The target was Head Tail Connector Protein, or possibly one domain of it: MSDVVGAVDLETAKKQLRVEYTEDDALITAYIAAATAQCEQICGREIVKRTDSNALCESVDTVPAAVKTWVLLTVTDLYEKRGASESPVATGRRFYDHLLDGYRTF

The starting design was an 82-residue minibinder: SPDEFTEEEVEEVAEIFIEIYRRILGPEIGEELQREKDFIMAIIRRLPRELVRETIEEMFEKHPQARGVLRRFREVFKNDLQ

Here is the predicted structure of the unmutated complex.
């Protein structure tokens, strides 16, 4: 598991996914980390600070709503399309991409 | 449920986002997103009302030109705001 600090918490993700039991908690947590890592790659910075002086936020509590929205939608895509033919990359070039425009570095 | 949008609200929220992006990024992006309106509506149906409201409020704070849709925003979220 990477050192990435997830931009949304597990409870929030589970409510969005409508998952009420705990059997997938480790899987969903991994998807939160993966989605957050993708967000960090797109923005060119850490979202929640680990070592990056240019990180967007000091804590999960201050992550901007647009970033949380992007991460949550990405987690939903990963979870609902486990092994599916559709790619999250295809959706990342539309409405999603513009959610992060204000938080990118050059 | 109280966390969800009606279908009329979903369409109006999609239009609000499209107009915000048109104002921030220009008419070509607006036209592109208008063609994707059904996809945007599908996204909005899945999001909590509060997160959508906060996302739009954040856009208003960062981009004053987006505030041209403020009246439409307030109409959708009137019960959430007062």
């Amino acid at each position: 598991m990477s050192d990435v600090v997830g931009a949304v918490d597990l409870e929030t993700a589970k409510k969005q996914l409508r998952v009420e039991y705990t059997e997938d908690d480790a899987l969903i947590t991994a998807y939160i980390a993966a989605a957050t890592a993708q967000c960090e790659q797109i923005c060119g910075r850490e979202i929640v600070k680990r070592t990056d002086s240019n990180a967007l936020c000091e804590s999960v509590d201050t992550v901007p709503a647009a970033v949380k929205t992007w991460v949550l939608l990405t987690v939903t895509d990963l979870y609902e399309k486990r092994g599916a033919s559709e790619s999250p990359v295809a959706t990342g070039r539309r409405f999603y991409d513009h959610l992060l425009d204000g938080y990118r570095t050059f | 449920s109280p966390d969800e949008f009606t279908e009329e609200e979903v369409e109006e929220v999609a239009e609000i986002f499209i107009e915000i992006y048109r104002r921030i990024l220009g008419p070509e992006i607006g036209e592109e997103l208008q063609r994707e309106k059904d996809f945007i509506m599908a996204i909005i149906r899945r999001l909590p009302r509060e997160l959508v409201r906060e996302t739009i409020e954040e856009m208003f704070e960062k981009h004053p030109q987006a505030r041209g849709v403020l009246r439409r925003f307030r109409e959708v979220f009137k019960n959430d705001l007062q």

The site combined a helical face of the target, including Ala65, Thr69, Leu73 and Glu80, with the stretch around Phe95 and His98. The binder's first helix lay against Phe95 and His98, its second reached from Phe95 to Glu80 and Gln16, and its third covered Ala65, Thr69 and Tyr103.

Every structure and binding effect described here was predicted by computation, not measured. Each candidate carried one or more swaps in the binder and was compared with the current lead, initially the starting design.

## Candidate 1: Phe17Tyr

Phe17, in the first helix, packed against the target's Phe95. Against the current lead, Phe17Tyr was predicted to bind more weakly. No reliable bound structure emerged, so the cause was uncertain, though the added hydroxyl may have been awkward in a nonpolar contact.

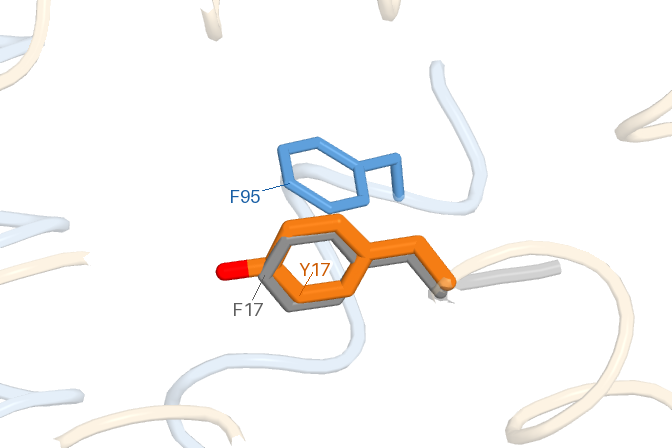
Phe17Tyr beside the target's Phe95, with the old side chain gray, the new one orange and target residues blue. Dashes in these pictures mark polar contacts in a single prediction; a bond that most other predictions lack is treated as absent in the text.

## Candidate 2: Glu36Asp, Leu47Phe and Leu51Trp

Glu36, in the second helix, had no stable partner. Leu47, in a loop, touched the target's Thr69 and Leu73, and Leu51, in the third helix, touched Ala65 and Thr69. Predicted affinity fell sharply, and the binder could not be placed with confidence. Two bulky rings may have crowded the helical face, but no swap was tested alone.

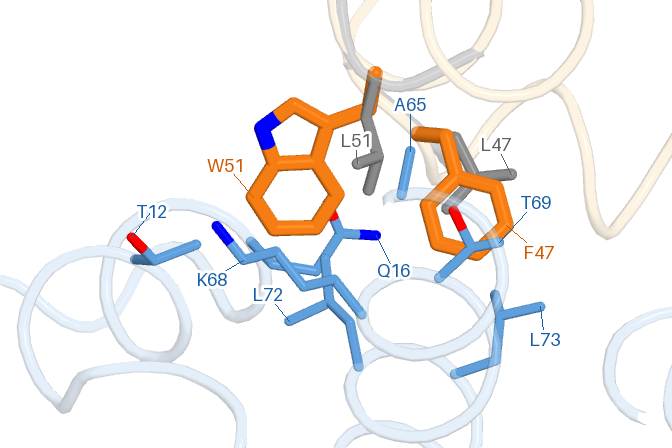
Leu47Phe and Leu51Trp, overlaid on the earlier pose, near the target's Ala65, Thr69 and Leu73.

## Candidate 3: Glu58Met

Glu58, in the third helix, packed against the target's Pro64 and Ala65 and hydrogen-bonded to Tyr103 and the backbone of Ala65 and Ala66. With Glu58Met applied, predicted binding dropped steeply. The model found no dependable pose, plausibly because methionine could not replace the carboxylate's hydrogen bonds.

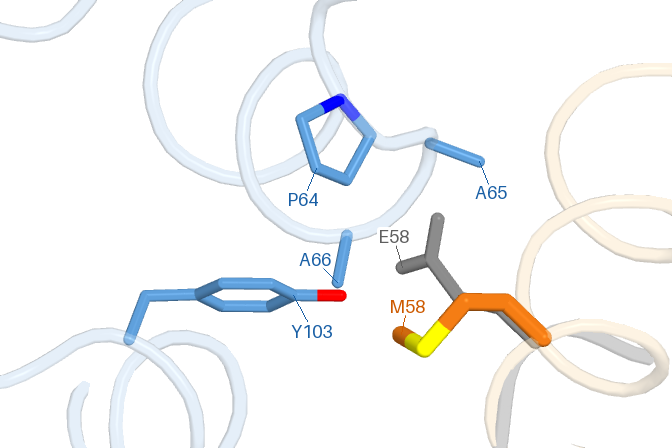
Glu58Met, overlaid on the earlier pose, with the target's Pro64, Ala65, Ala66 and Tyr103.

## Candidate 4: Tyr21Phe

Tyr21, in the first helix, rested on the target's Phe95 and His98. In the modelled complex, Tyr21Phe bound about as favorably as the current lead and was not adopted. Phenylalanine kept both contacts, suggesting that the ring mattered more than the hydroxyl at this stage.

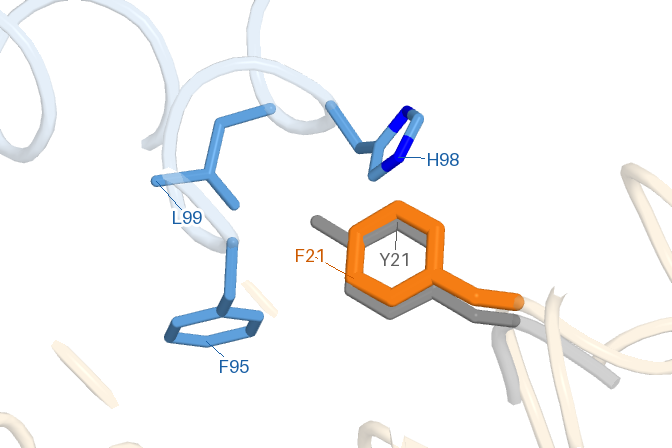
Tyr21Phe against the target's Phe95, His98 and Leu99.

## Candidate 5: Lys62Tyr

Lys62, in the third helix, touched the target's Tyr103. Lys62Tyr was predicted to stabilize the complex and became the current lead. Tyrosine packed against both Gly102 and Tyr103, its flat ring probably covering this loop better than a flexible lysine. The binder's Leu33 and His63 also reached Arg94 and Asp101, respectively, while Ile43 left Tyr96 and Leu47 left Thr69.

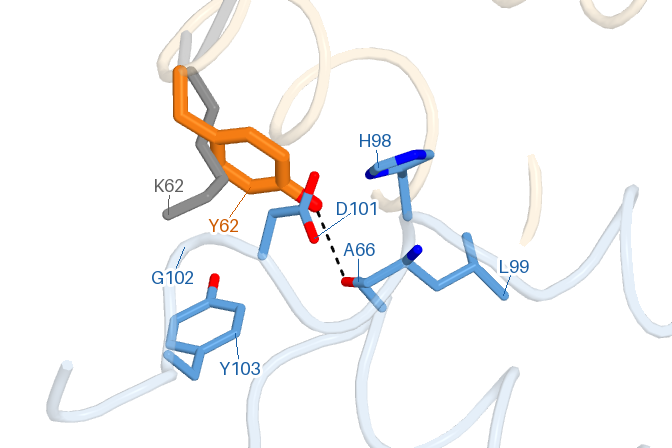
Lys62Tyr near the target's Asp101, Gly102 and Tyr103, with the old binder overlaid on the new pose.

## Candidate 6: Glu32Tyr

In the current lead, Glu32 of the second helix formed a salt bridge with the target's Arg94. The computed binding of Glu32Tyr was weaker. Tyrosine only grazed Thr91, and the binder's Leu33 lost Arg94. A neutral ring was apparently a poor substitute for a charge pair.

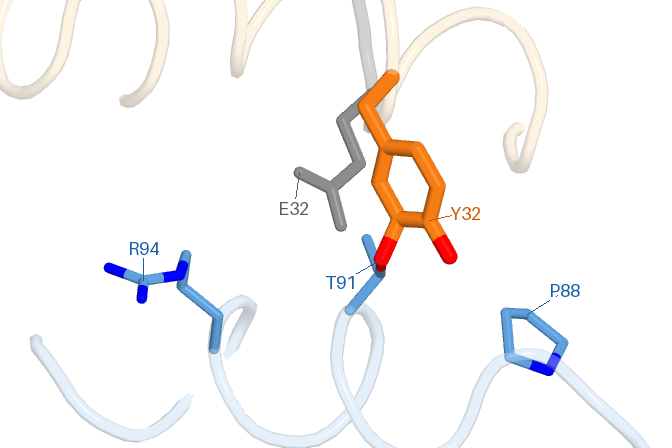
Glu32Tyr with the target's Pro88, Thr91 and Arg94.

## Candidate 7: Arg46Thr

Arg46, in the second helix, made a salt bridge with the target's Glu80 and a backbone hydrogen bond to Gln16. Predicted affinity declined with Arg46Thr. The backbone bond survived, but the short, uncharged threonine lost the salt bridge, which was the likely cost.

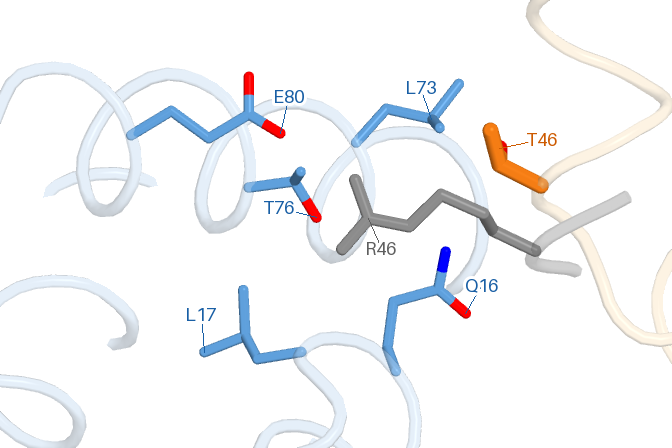
Arg46Thr near the target's Gln16 and Glu80.

## Candidate 8: Glu58Leu

Glu58 still hydrogen-bonded to the target's Tyr103 and the backbone of Ala65 and Ala66. With leucine in its place, binding was expected to fall greatly, and no trustworthy complex was obtained. Both a flexible and a branched nonpolar side chain had now fared badly, pointing to a need for hydrogen-bond acceptors here.

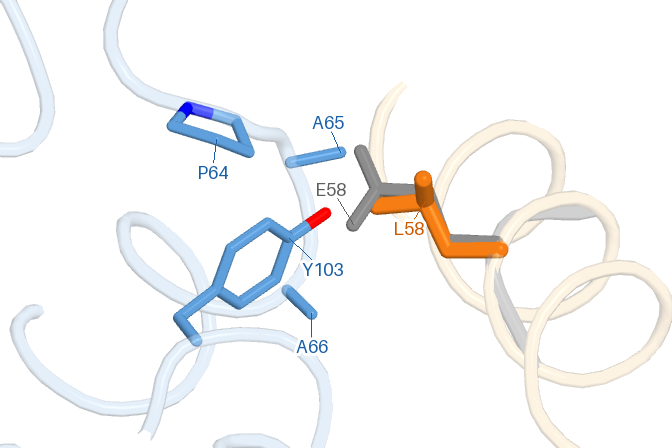
Glu58Leu, overlaid on the earlier pose, with the target's Ala65, Ala66 and Tyr103.

## Candidate 9: Ile43Arg

Ile43, in the second helix, packed against the target's Leu73 and Phe95. In the model, Ile43Arg bound far more favorably and became the current lead. Arginine lay along Leu73 and Thr76 and formed salt bridges with Asp77 and Glu80. Its long stem seemed to suit the nonpolar surface while delivering a positive charge to the acids beyond. The binder's Tyr21, Thr55 and Met59 also gained contacts, although Leu47 lost Leu73.

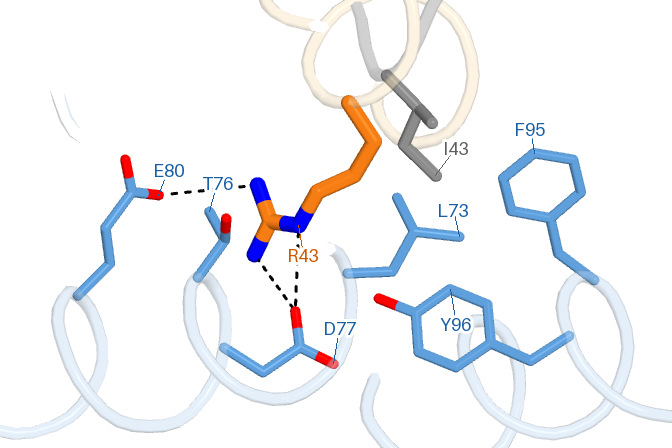
Ile43Arg with the target's Leu73, Thr76, Asp77 and Glu80.

## Candidate 10: Tyr21Trp

Tyr21 now both packed against the target's Phe95 and His98 and hydrogen-bonded to their backbone. Tyr21Trp was predicted to destabilize the complex. Tryptophan additionally touched Tyr96 and Leu99, but the hydrogen bonds disappeared, the binder's Phe17 left Phe95, and Glu32 lost Arg94. Since phenylalanine had been tolerated earlier, the larger ring may have disturbed its neighbors.

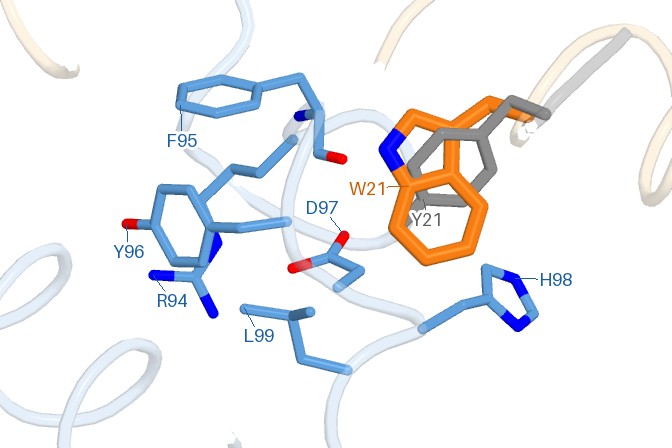
Tyr21Trp among the target's Phe95, Tyr96, His98 and Leu99.

## Candidate 11: Phe17Met, Glu32Gln and Arg46Lys

Phe17 touched the target's Phe95, and Glu32 paired with Arg94. Arg46 paired with Glu80 and hydrogen-bonded to the backbone of Gln16 and Leu17. The triple swap was predicted to bind more weakly than the current lead. Met17 and Gln32 held no lasting contacts, while Lys46 kept the salt bridge and a bond to Gln16 but lost Leu17. Any of these losses could have contributed.

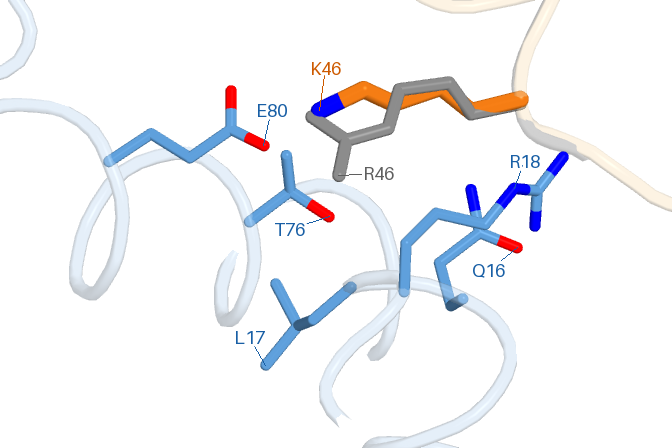
Arg46Lys with the target's Gln16, Leu17 and Glu80.

## Candidate 12: Glu4Asp

Glu4, in the binder's opening loop, formed a salt bridge with the target's Arg18. Predicted affinity was essentially unchanged by Glu4Asp, and the current lead stayed. The shorter aspartate lost the bridge, suggesting that this peripheral pair contributed little.

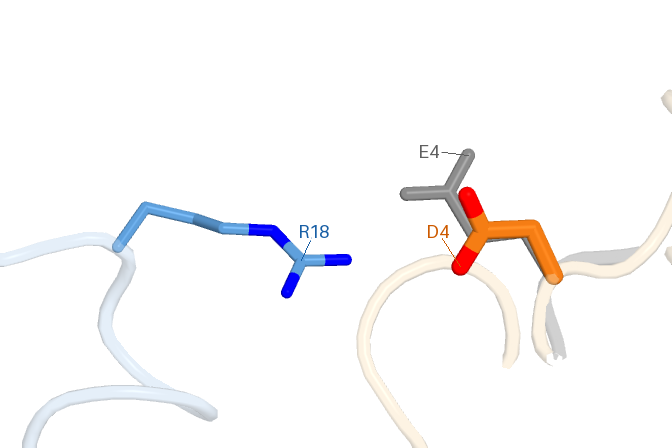
Glu4Asp near the target's Arg18.

## Candidate 13: Glu32Trp, Ile40Leu and Arg46Leu

In the second helix, Glu32 paired with the target's Arg94, Ile40 touched Phe95, and Arg46 engaged Gln16, Leu17 and Glu80. With all three swapped, computed binding fell markedly. Trp32 packed against and hydrogen-bonded to Thr91, Leu40 retained Phe95, and Leu46 touched only Arg18. Losing two salt bridges was a plausible cause, though the effects could not be separated.

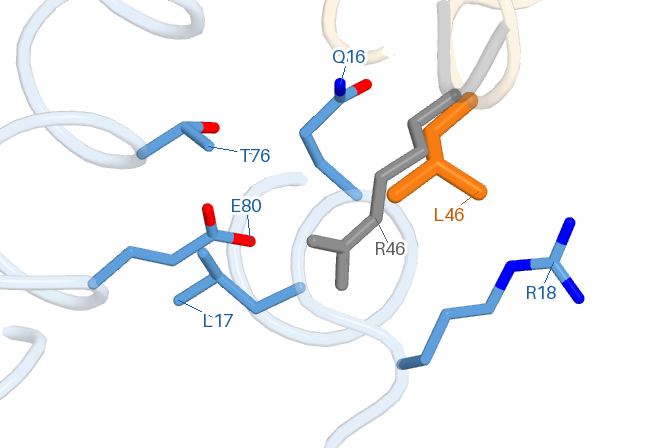
Arg46Leu near the target's Gln16, Arg18 and Glu80.

## Candidate 14: Ile29Ala, Phe39Lys and Ile40Met

Along the second helix, Ile29 touched the target's Arg94, Phe39 touched Pro88 and Gly92, and Ile40 touched Phe95. This variant bound more favorably in the model and became the current lead. Ala29 met Arg93, Lys39 had no consistent partner, and Met40 retained Phe95. The binder's Glu32 switched its salt bridge from Arg94 to Arg93, Leu33 gained Arg93, and Tyr21 bonded to the backbone of Asp97. The target's loop may have fitted better, but no single swap could be credited.

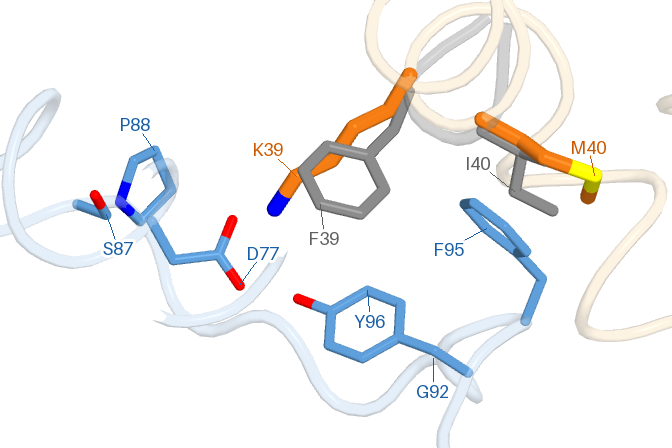
Phe39Lys and Ile40Met with the target's Pro88, Gly92 and Phe95.

## Candidate 15: Leu33Met

Leu33, in the second helix, packed against the target's Arg93, Arg94 and Phe95. Leu33Met was predicted to make the complex less stable. Methionine kept only Phe95, while the binder's Ala29 lost Arg93 and Ile44 lost Phe95. Branched leucine probably supported this loop better.

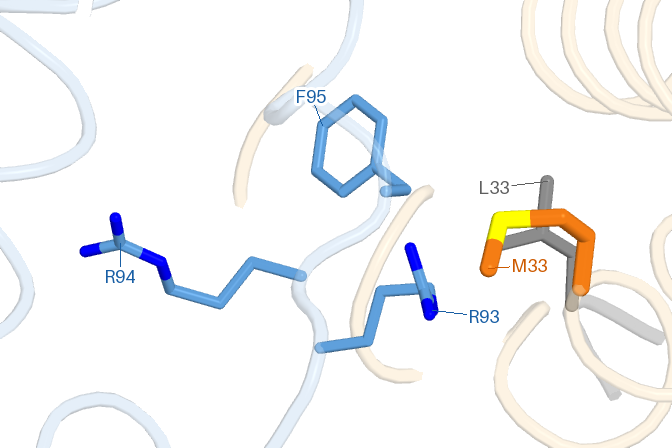
Leu33Met beside the target's Arg93, Arg94 and Phe95.

## Candidate 16: Arg43Tyr

Arg43 packed against the target's Leu73, Thr76 and Phe95 and paired with Asp77 and Glu80. Relative to the current lead, Arg43Tyr gave much weaker predicted binding. Tyrosine packed broadly and hydrogen-bonded to Asp77, but both salt bridges vanished, and the binder's Ala29 and Leu33 lost Arg93. Packing apparently could not replace the charge.

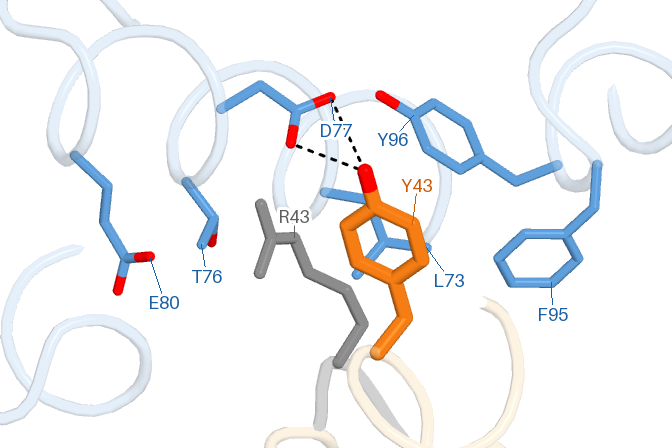
Arg43Tyr with the target's Leu73, Asp77, Glu80 and Phe95.

## Candidate 17: Arg43Ser

Arg43 again supplied the salt bridges to the target's Asp77 and Glu80, along with its packing. Predicted affinity declined with Arg43Ser. Serine touched only Phe95. Its penalty was smaller than tyrosine's, perhaps because it removed the charge without adding a rigid ring.

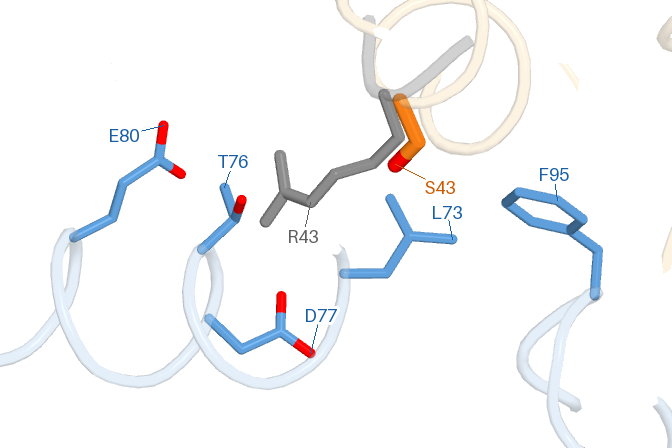
Arg43Ser near the target's Asp77, Glu80 and Phe95.

## The final design

Candidate 14 was the best overall, with a confidently modelled interface and far stronger predicted binding than the start. It carried Ile29Ala, Phe39Lys, Ile40Met, Ile43Arg and Lys62Tyr.

Its sequence was: SPDEFTEEEVEEVAEIFIEIYRRILGPEAGEELQREKDKMMARIRRLPRELVRETIEEMFEYHPQARGVLRRFREVFKNDLQ

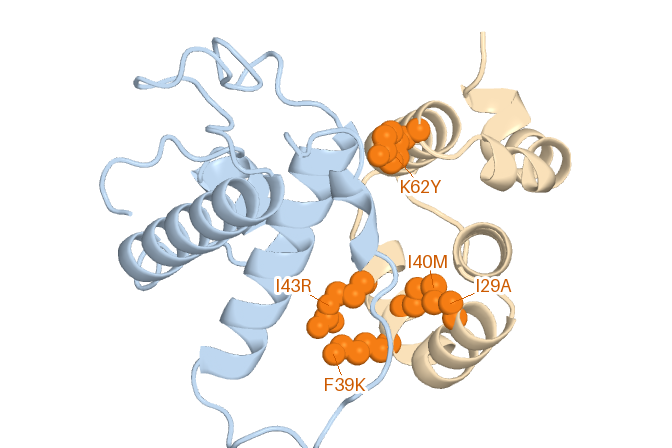
The final complex, with the target pale blue, the binder pale orange and the side chains changed from the start as orange spheres.

## What the target wants

The predictions favored positive charge facing the target's Asp77 and Glu80, supplied by arginines at binder positions 43 and 46. They also favored Glu58 for hydrogen bonds to Tyr103 and the Ala65 and Ala66 backbone, Glu32 beside the arginines of the target's loop, and tyrosine at 62 over Gly102.

Around the target's Phe95, the preferred binder residues were phenylalanine at 17, leucine at 33 and a six-membered ring at 21, with Met40 and Ile44 completing the packing. The binder's Leu47, Leu51 and Thr55 covered the helical face, while Glu4's salt bridge appeared dispensable.

The predictions argued against nonpolar residues at 58, neutral ones at 32, 43 or 46, tyrosine at 17, tryptophan at 21, methionine at 33 and, less certainly, large rings at 47 and 51.